# Shaping a minibinder for a reactive intermediate/imine deaminase

Our target is a reactive intermediate/imine deaminase from Lactobacillaceae.

Here is its sequence: MKKEIISTQNAPAAVGPYSQAVKLGNFLFCSGQVGIDPQNEKLVSGGIIAETKQIFKNIKSILIASGFITEEITKVNIYMTDIKAFQSVNEIYSLFFKNIDKLPVRSTVEISALPLGASIEIEITAIKCDNKD

And here is the 72-residue minibinder we start from: RSFTREEIEEIERKIEAYLAIVKYLKKSKDEDDAEDIEYVKEKLEEAIKQLAKFGGGEEAEKYREELEKILQ

The predicted pose of the binder on its target:
Amino acid sequence: MKKEIISTQNAPAAVGPYSQAVKLGNFLFCSGQVGIDPQNEKLVSGGIIAETKQIFKNIKSILIASGFITEEITKVNIYMTDIKAFQSVNEIYSLFFKNIDKLPVRSTVEISALPLGASIEIEITAIKCDNKD
Amino acid sequence: RSFTREEIEEIERKIEAYLAIVKYLKKSKDEDDAEDIEYVKEKLEEAIKQLAKFGGGEEAEKYREELEKILQ
Repeated sequence: MKKEIISTQNAPAAVGPYSQAVKLGNFLFCSGQVGIDPQNEKLVSGGIIAETKQIFKNIKSILIASGFITEEITKVNIYMTDIKAFQSVNEIYSLFFKNIDKLPVRSTVEISALPLGASIEIEITAIKCDNKD
Repeated sequence: RSFTREEIEEIERKIEAYLAIVKYLKKSKDEDDAEDIEYVKEKLEEAIKQLAKFGGGEEAEKYREELEKILQ
């Protein structure tokens, strides 16, 4: 297996000692995403709804750049600073996966803080399936 | 079956989340968000109907009015 670094201008740049994603064989390991707009590299305004929508745009861009599709997302980790906002996040999550039959596994936790004062961070892992039929 | 107070409050939180999402999507200029509005509206109307069915008729009507105001 050959380690491939994924990089796209359509997702927030890696501004530290990490990659946007790493592809290894059929596996894609993605850095956690916060609601940063890749065009200006700033956290979007509008709170957790806006941040969550931007996160899924960033994730979609990384999937495209890596040759993966939403159906191949296998595990999702959600980190929130206020778990009471989970319902809004969950509905945007449902919207992103609305056409997906086999949903990924998921964990959601409350944490003390996120970079840039973000309200939410989402980390995915994707795995390619052999069955193309 | 009857719904508990907690179950009704959960439906209301879901409705309020959908209303906030529709309000956000309505202001968006992304083409994908236009299709997402219709999906979220459908889910919102299902939740409002459930609220009305299980004893929240006044609240359900207020949420319908709020939705109409957002969509104007």

Every structure and binding outcome we discuss is a computed prediction rather than a measurement.

## 1. A17Q and Y18L

Let's begin with two neighbours in the binder's first helix. A17 rests against the target's Q87 and S88, while Y18 lies against the target's E91 and hydrogen-bonds to it.

Relative to the starting design, A17Q with Y18L weakens the predicted association, so we keep the original. The model cannot place this variant reliably, which leaves no new contacts to inspect. Glutamine may crowd the surface, or leucine may suffer from lacking a hydrogen-bonding group.

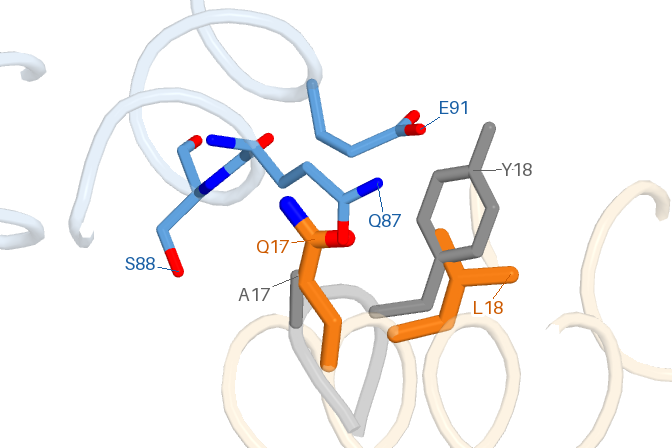
A17Q and Y18L beside target Q87, S88 and E91, with old side chains in gray, new ones in orange and target residues in blue. The close-ups each come from a single predicted structure, whose polar contacts are dashed; the description keeps to bonds found in a majority of the models.

## 2. Y18N

Now Y18 changes alone, offering the target's E91 a small amide in place of a hydrogen-bonding aromatic side chain.

Predicted binding after Y18N is better than that of the starting design, and this becomes our running best. N18 keeps both the packing and the hydrogen bond, and the binder's K43, in helix 2, gains a salt bridge to E91. Perhaps removing the ring lets that lysine reach the carboxylate.

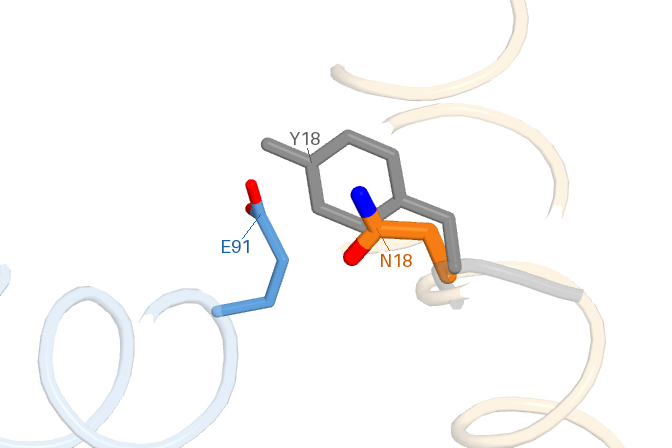
Y18N beside target E91.

## 3. I21V and L25F

Further along helix 1, I21V trims a side chain that nestles against the target's I49, E91 and I92. L25F enlarges one that only grazes the target's K53.

In this variant, the modelled interaction is greatly weakened, and we drop both mutations. F25 reaches the target's K53, I92 and L95, but V21 holds only I92. The binder's K14 also loses E91, and its Y24 loses K53. The new ring apparently cannot make up for the lost packing, though either mutation could be responsible.

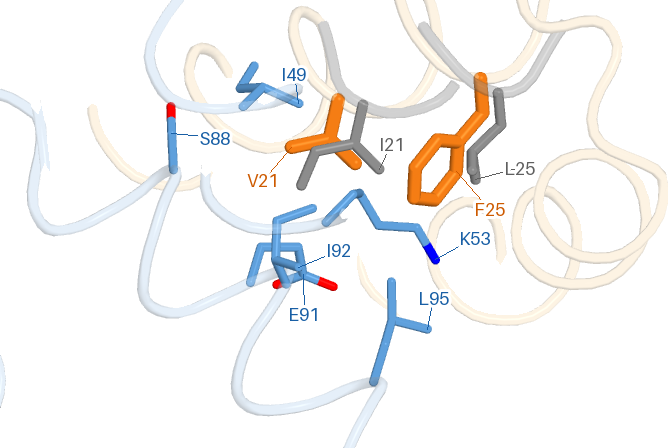
I21V and L25F with target I49, K53, E91, I92 and L95.

## 4. K14R and E35S

K14, in the binder's helix 1, now leans on the target's E91, and E35, in helix 2, just brushes the target's K98. They become arginine and serine.

Per the model, K14R with E35S probably leaves recognition of the target intact, and the running best stands. R14 forms a salt bridge with E91, while S35 has no lasting contact. Notice that a new charge pair need not pay off, perhaps because E91 already has the binder's K43 as a partner.

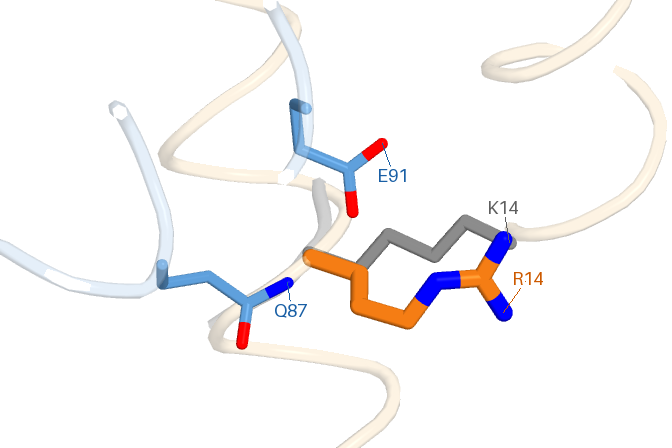
K14R beside target Q87 and E91.

## 5. L25M and E35D

Here L25M puts a flexible, unbranched side chain where leucine skims the target's K53. E35D shortens the acid at the fringe of the target's K98.

Following these mutations, the complex shows improved predicted binding, so we carry both forward. M25 settles against K53, D35 remains marginal at K98, and the binder's D36 gives up its salt bridge to K53. Methionine may fit well along the lysine's hydrocarbon stem, but we cannot separate its effect from that of E35D.

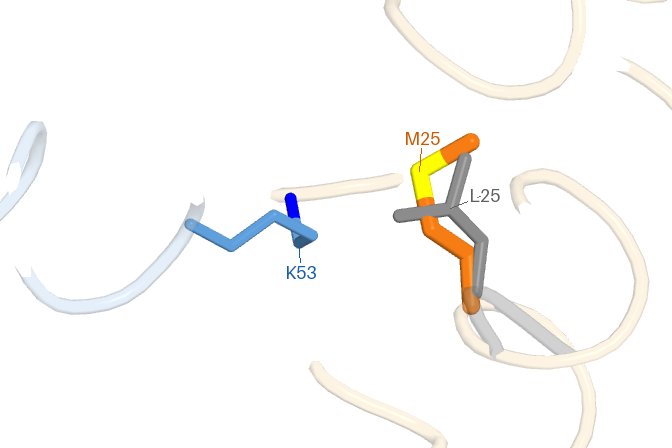
L25M beside target K53.

## 6. K14I and E66Q

K14I removes a positive charge from a side chain touching the target's E91. E66Q removes a negative one in helix 3, where the binder has no stable target contact.

Relative to the running best, the pair does not appreciably alter the predicted association, and neither is kept. I14 only grazes the target's Q87 and E91, and Q66 stays out of contact. This suggests that the lysine's packing contributes little.

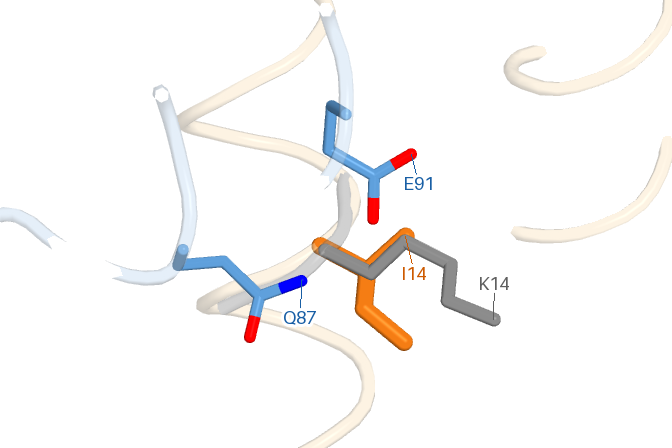
K14I beside target Q87 and E91.

## 7. I21Y

We return to the binder's I21, seated against the target's I49, E91 and I92, and put a tyrosine there.

Binding after I21Y is predicted to be worse than that of the running best, so isoleucine stays. Y21 touches the target's I49, K53, I92 and L95, but loses E91. The binder's M25 comes off K53, while its D30 gains a salt bridge to that lysine. The ring reaches farther, yet seems to disturb the fit around it.

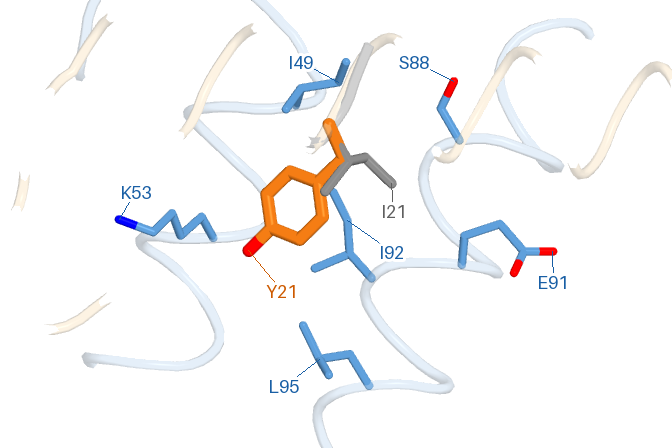
I21Y among target I49, K53, E91, I92 and L95.

## 8. E10Q and V22L

Next come two helix 1 positions, neither in steady contact with the target. E10Q neutralizes an acid, and V22L lengthens a hydrophobic side chain.

In this variant, the predicted interaction is strengthened, and both mutations join the running best. Neither new residue engages the target, so the contacts don't explain the gain. Leucine generally favors a helix more than valine does, but that is only a possible reason, and Q10 could matter too.

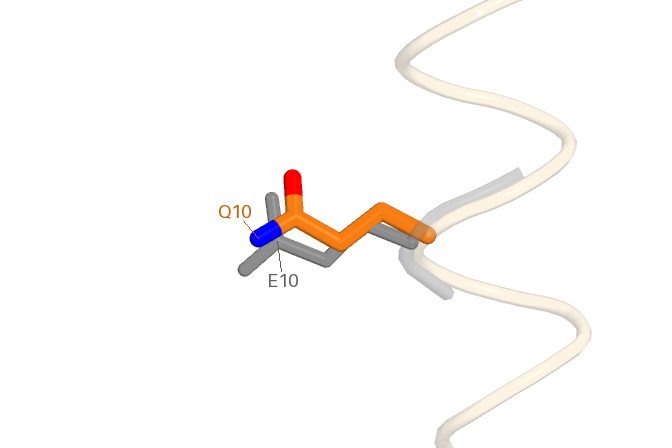
E10Q, with no target residue near enough to be drawn.

## 9. A17S and D36L

A17S adds a hydroxyl where the binder meets the target's Q87. In helix 2, D36L replaces an acid that lies against the target's L95 and forms a salt bridge with its K98.

Per the model, the pair probably impairs recognition severely, and we discard it. S17 still touches Q87, but L36 makes only glancing contact with the target's K53 and K98. A greasy side chain is plausibly a poor match for those lysines, although serine may share the blame.

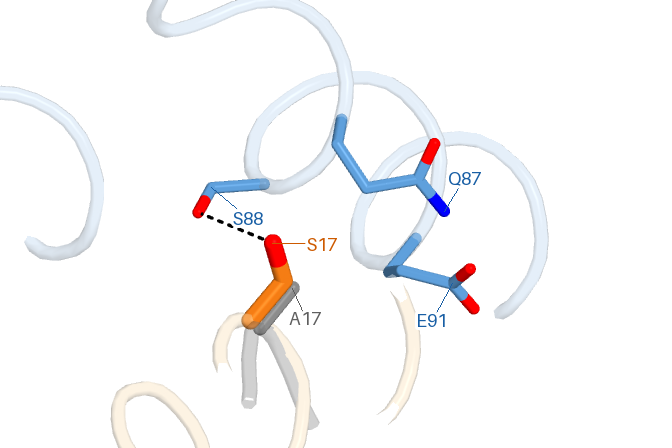
A17S beside target Q87, S88 and E91.

## 10. K26R

This step exchanges one positive side chain for another in helix 1, where the binder's K26 has no persistent partner on the target.

Following K26R, the complex shows essentially unchanged predicted binding, and we stay with lysine. Arginine finds no partner either, as we might expect for a conservative swap outside the contact surface.

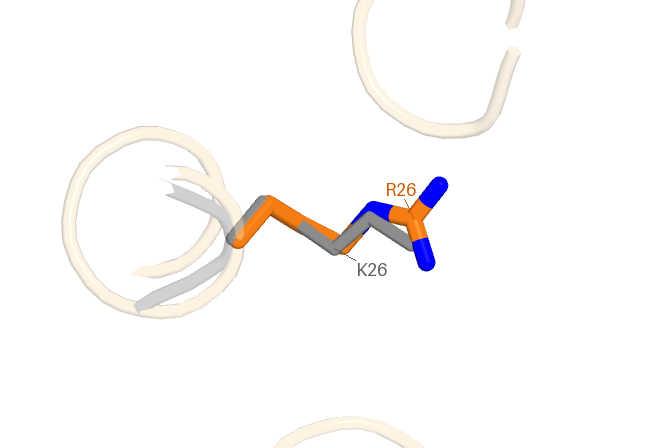
K26R, with no target residue close enough to appear.

## 11. K43R

Now the same swap goes into helix 2, at the binder's K43, which forms a salt bridge with the target's E91.

Relative to the running best, K43R makes no real difference to the computed association, so it is not adopted. R43 keeps the salt bridge and adds hydrogen bonds to the target's S94 and the backbone of E91. Such bonds compete with water, which may be why they bring no clear benefit.

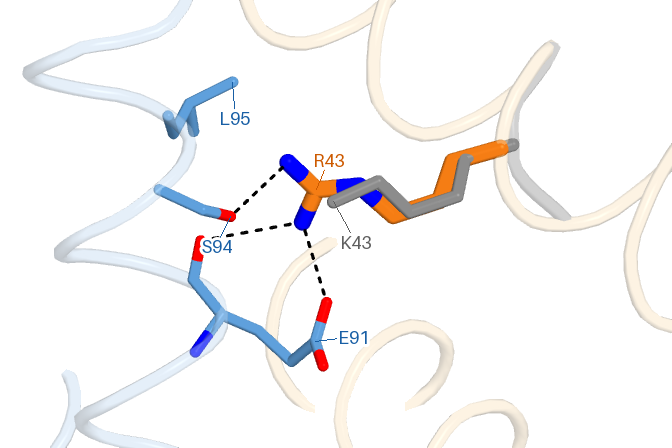
K43R with target E91, S94 and L95.

## 12. I21T

What about a smaller, more polar residue against the target's I49, E91 and I92? I21T keeps isoleucine's branching near the backbone but introduces a hydroxyl.

Predicted binding after I21T is worse than that of the running best, and we leave it behind. T21 only brushes the target's I49, I92 and L95. It probably lacks the nonpolar bulk to fill this hydrophobic patch.

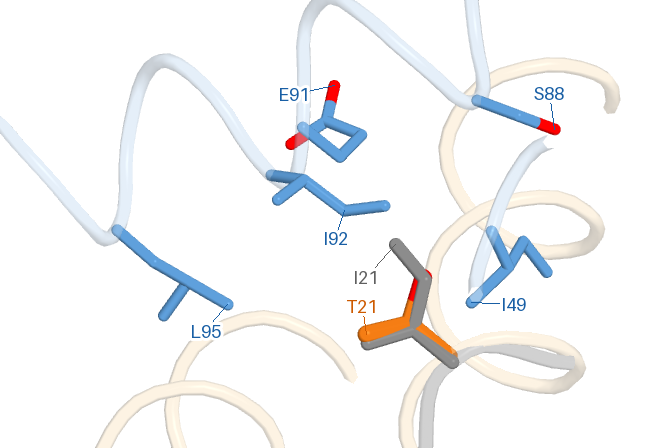
I21T among target I49, E91, I92 and L95.

## 13. K14I and K43R

Here two familiar mutations arrive together, K14I and K43R. Both binder lysines meet the target's E91, K14 through packing and K43 through a salt bridge.

In the combined variant, the modelled interaction is preserved, and the running best stays as it is. R43 maintains the salt bridge, without the extra hydrogen bonds we saw earlier, while I14 hardly reaches the target's Q87 and E91. Either positive residue seems adequate at position 43.

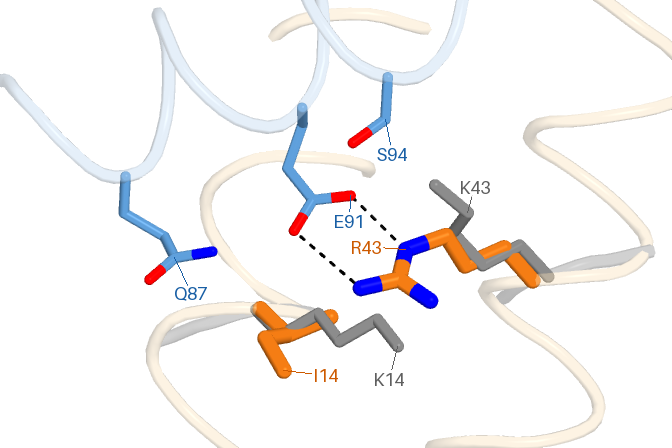
K43R and K14I with target Q87, E91 and S94.

## 14. F3P and K14I

This time K14I, at the lysine resting on the target's E91, comes with F3P. F3 sits in a loop near the binder's N-terminus, with no regular target contact.

Per the model, these mutations probably leave recognition about where it was, and we take neither forward. P3 stays unengaged, I14 skims the target's Q87 and E91, and the binder's R13 now lies against Q87. This edge of the interface appears able to rearrange at little cost.

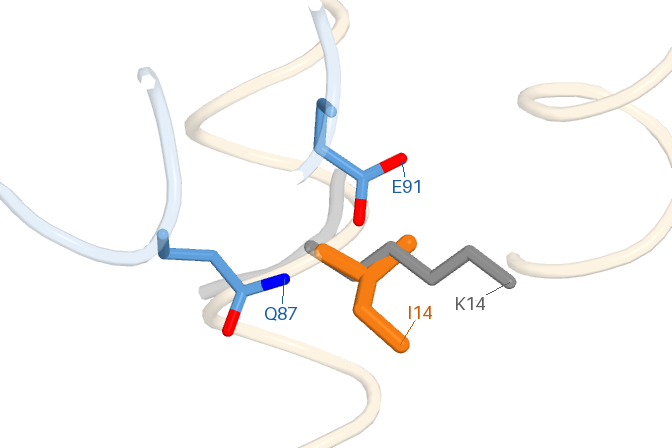
K14I near target Q87 and E91.

## 15. Y24K and D36E

The binder's Y24, in helix 1, spreads across the target's I49, A50 and K53, and it becomes lysine. D36E lengthens the acid that touches the target's L95 and pairs with its K98.

Following Y24K and D36E, predicted binding is sharply impaired, and both are rejected. No dependable bound arrangement emerges, so we can only reason from chemistry. Lysine gives up the aromatic surface and may repel K53, while glutamate may position its charge less well.

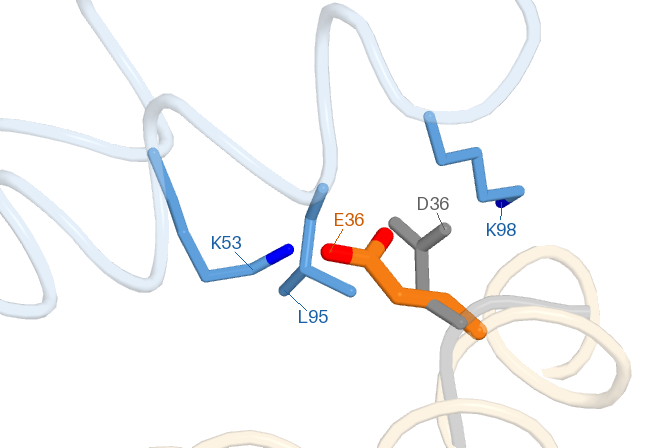
D36E with target K53, L95 and K98, shown with the variant overlaid on the earlier design's pose.

## 16. K14I

Now we see K14I by itself, replacing the helix 1 lysine that leans on the target's E91.

Relative to the running best, K14I leaves the predicted association much the same, so lysine remains. Again I14 makes only faint contact with the target's Q87 and E91, and the binder's R13 picks up Q87. With no companion mutation to mask an effect, we can infer that position 14 does not need its charge.

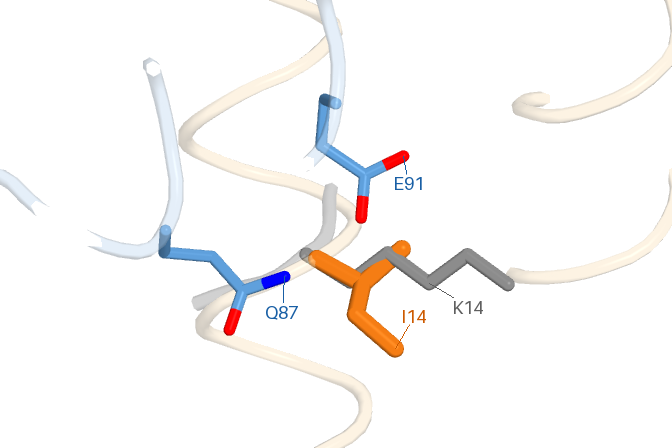
K14I alongside target Q87 and E91.

## 17. M25R and D33L

Both of these binder positions face the target's K53. M25R puts a positive charge where methionine lies along that lysine, and D33L removes the helix 2 acid that forms a salt bridge with it.

Binding after these mutations is predicted to be far worse than that of the running best, and we keep neither. R25 has no stable contact, and L33 merely rests against K53. The binder's D30 switches its salt bridge from the target's K57 to K53, and its I21 loses the target's I49, although its R13 gains Q87. Removing an acid and adding a base beside K53 probably spoils the charge match, but we cannot apportion the damage.

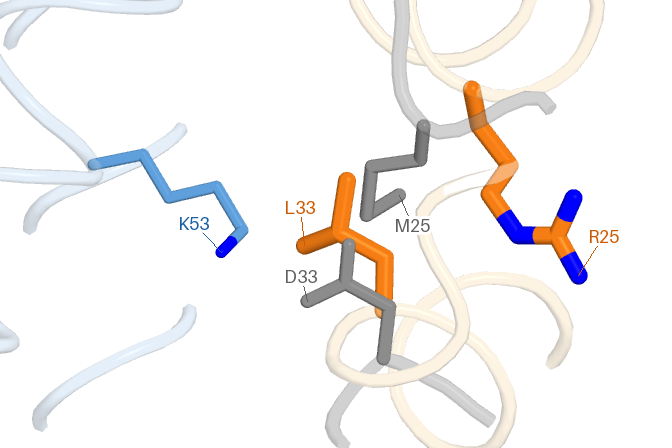
D33L and M25R around target K53.

## 18. Y24E and V40M

Y24E puts an acid in place of the ring covering the target's I49, A50 and K53. In helix 2, V40M lengthens a side chain that touches the target's L95.

In this variant, the predicted interaction is greatly weakened, so the running best holds. E24 retains only I49, M40 still meets L95, and the binder's D35 gains a salt bridge to the target's K98. Losing the ring's broad surface is a plausible cause, consistent with step 15, although neither step changes Y24 alone.

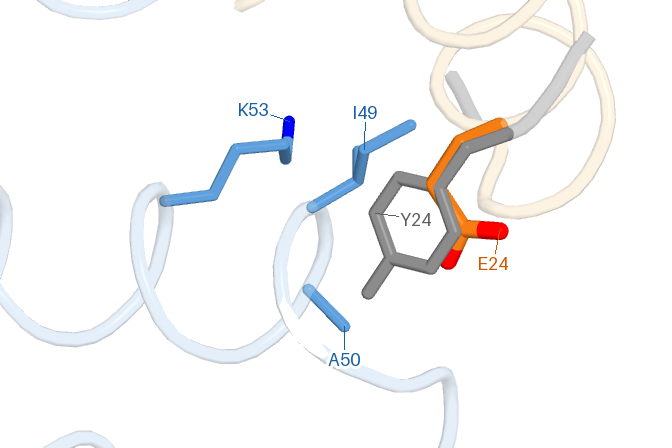
Y24E beside target I49, A50 and K53.

## The resulting design and what this target wants

The best design overall comes from step 8. It carries E10Q, Y18N, V22L, L25M and E35D, and is predicted to bind far better than the start, with a confidently modelled interface.

Here is its sequence: RSFTREEIEQIERKIEANLAILKYMKKSKDEDDADDIEYVKEKLEEAIKQLAKFGGGEEAEKYREELEKILQ

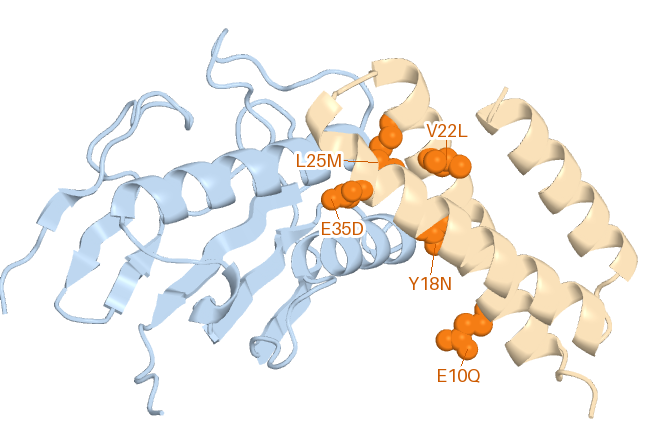
The whole final complex, with the target in pale blue, the binder in pale orange and side chains that differ from the start as orange spheres.

So what do the predictions favor? First, a fitted hydrophobic centre. Binder position 21 prefers isoleucine against the target's I49 and I92, since both tyrosine and threonine do worse on their own. Around it, the favored binder has an aromatic Y24 over the target's I49, A50 and K53, a flexible M25 along K53, and a small A17 against Q87. Its Y39 and V40 cover the target's L95, though neither is tested alone.

Second, they favor polar partners for the target's charges. The target's E91 is well served by a compact hydrogen-bond donor, asparagine, at binder position 18, and by lysine or arginine at 43. The binder's acidic D30, D33 and D36 pair with the target's K57, K53 and K98, respectively. Binder positions 3, 14, 26 and 66 tolerate the substitutions we see here.

Finally, the predictions argue against a charged residue at binder position 24, a bulky ring or positive charge at 25, and hydrophobic replacements for the acids at 33 and 36, although these warnings all come from paired mutations. Extra polar contacts do not reliably improve predicted binding, so the priority is to preserve the central packing and the charge pairing around it.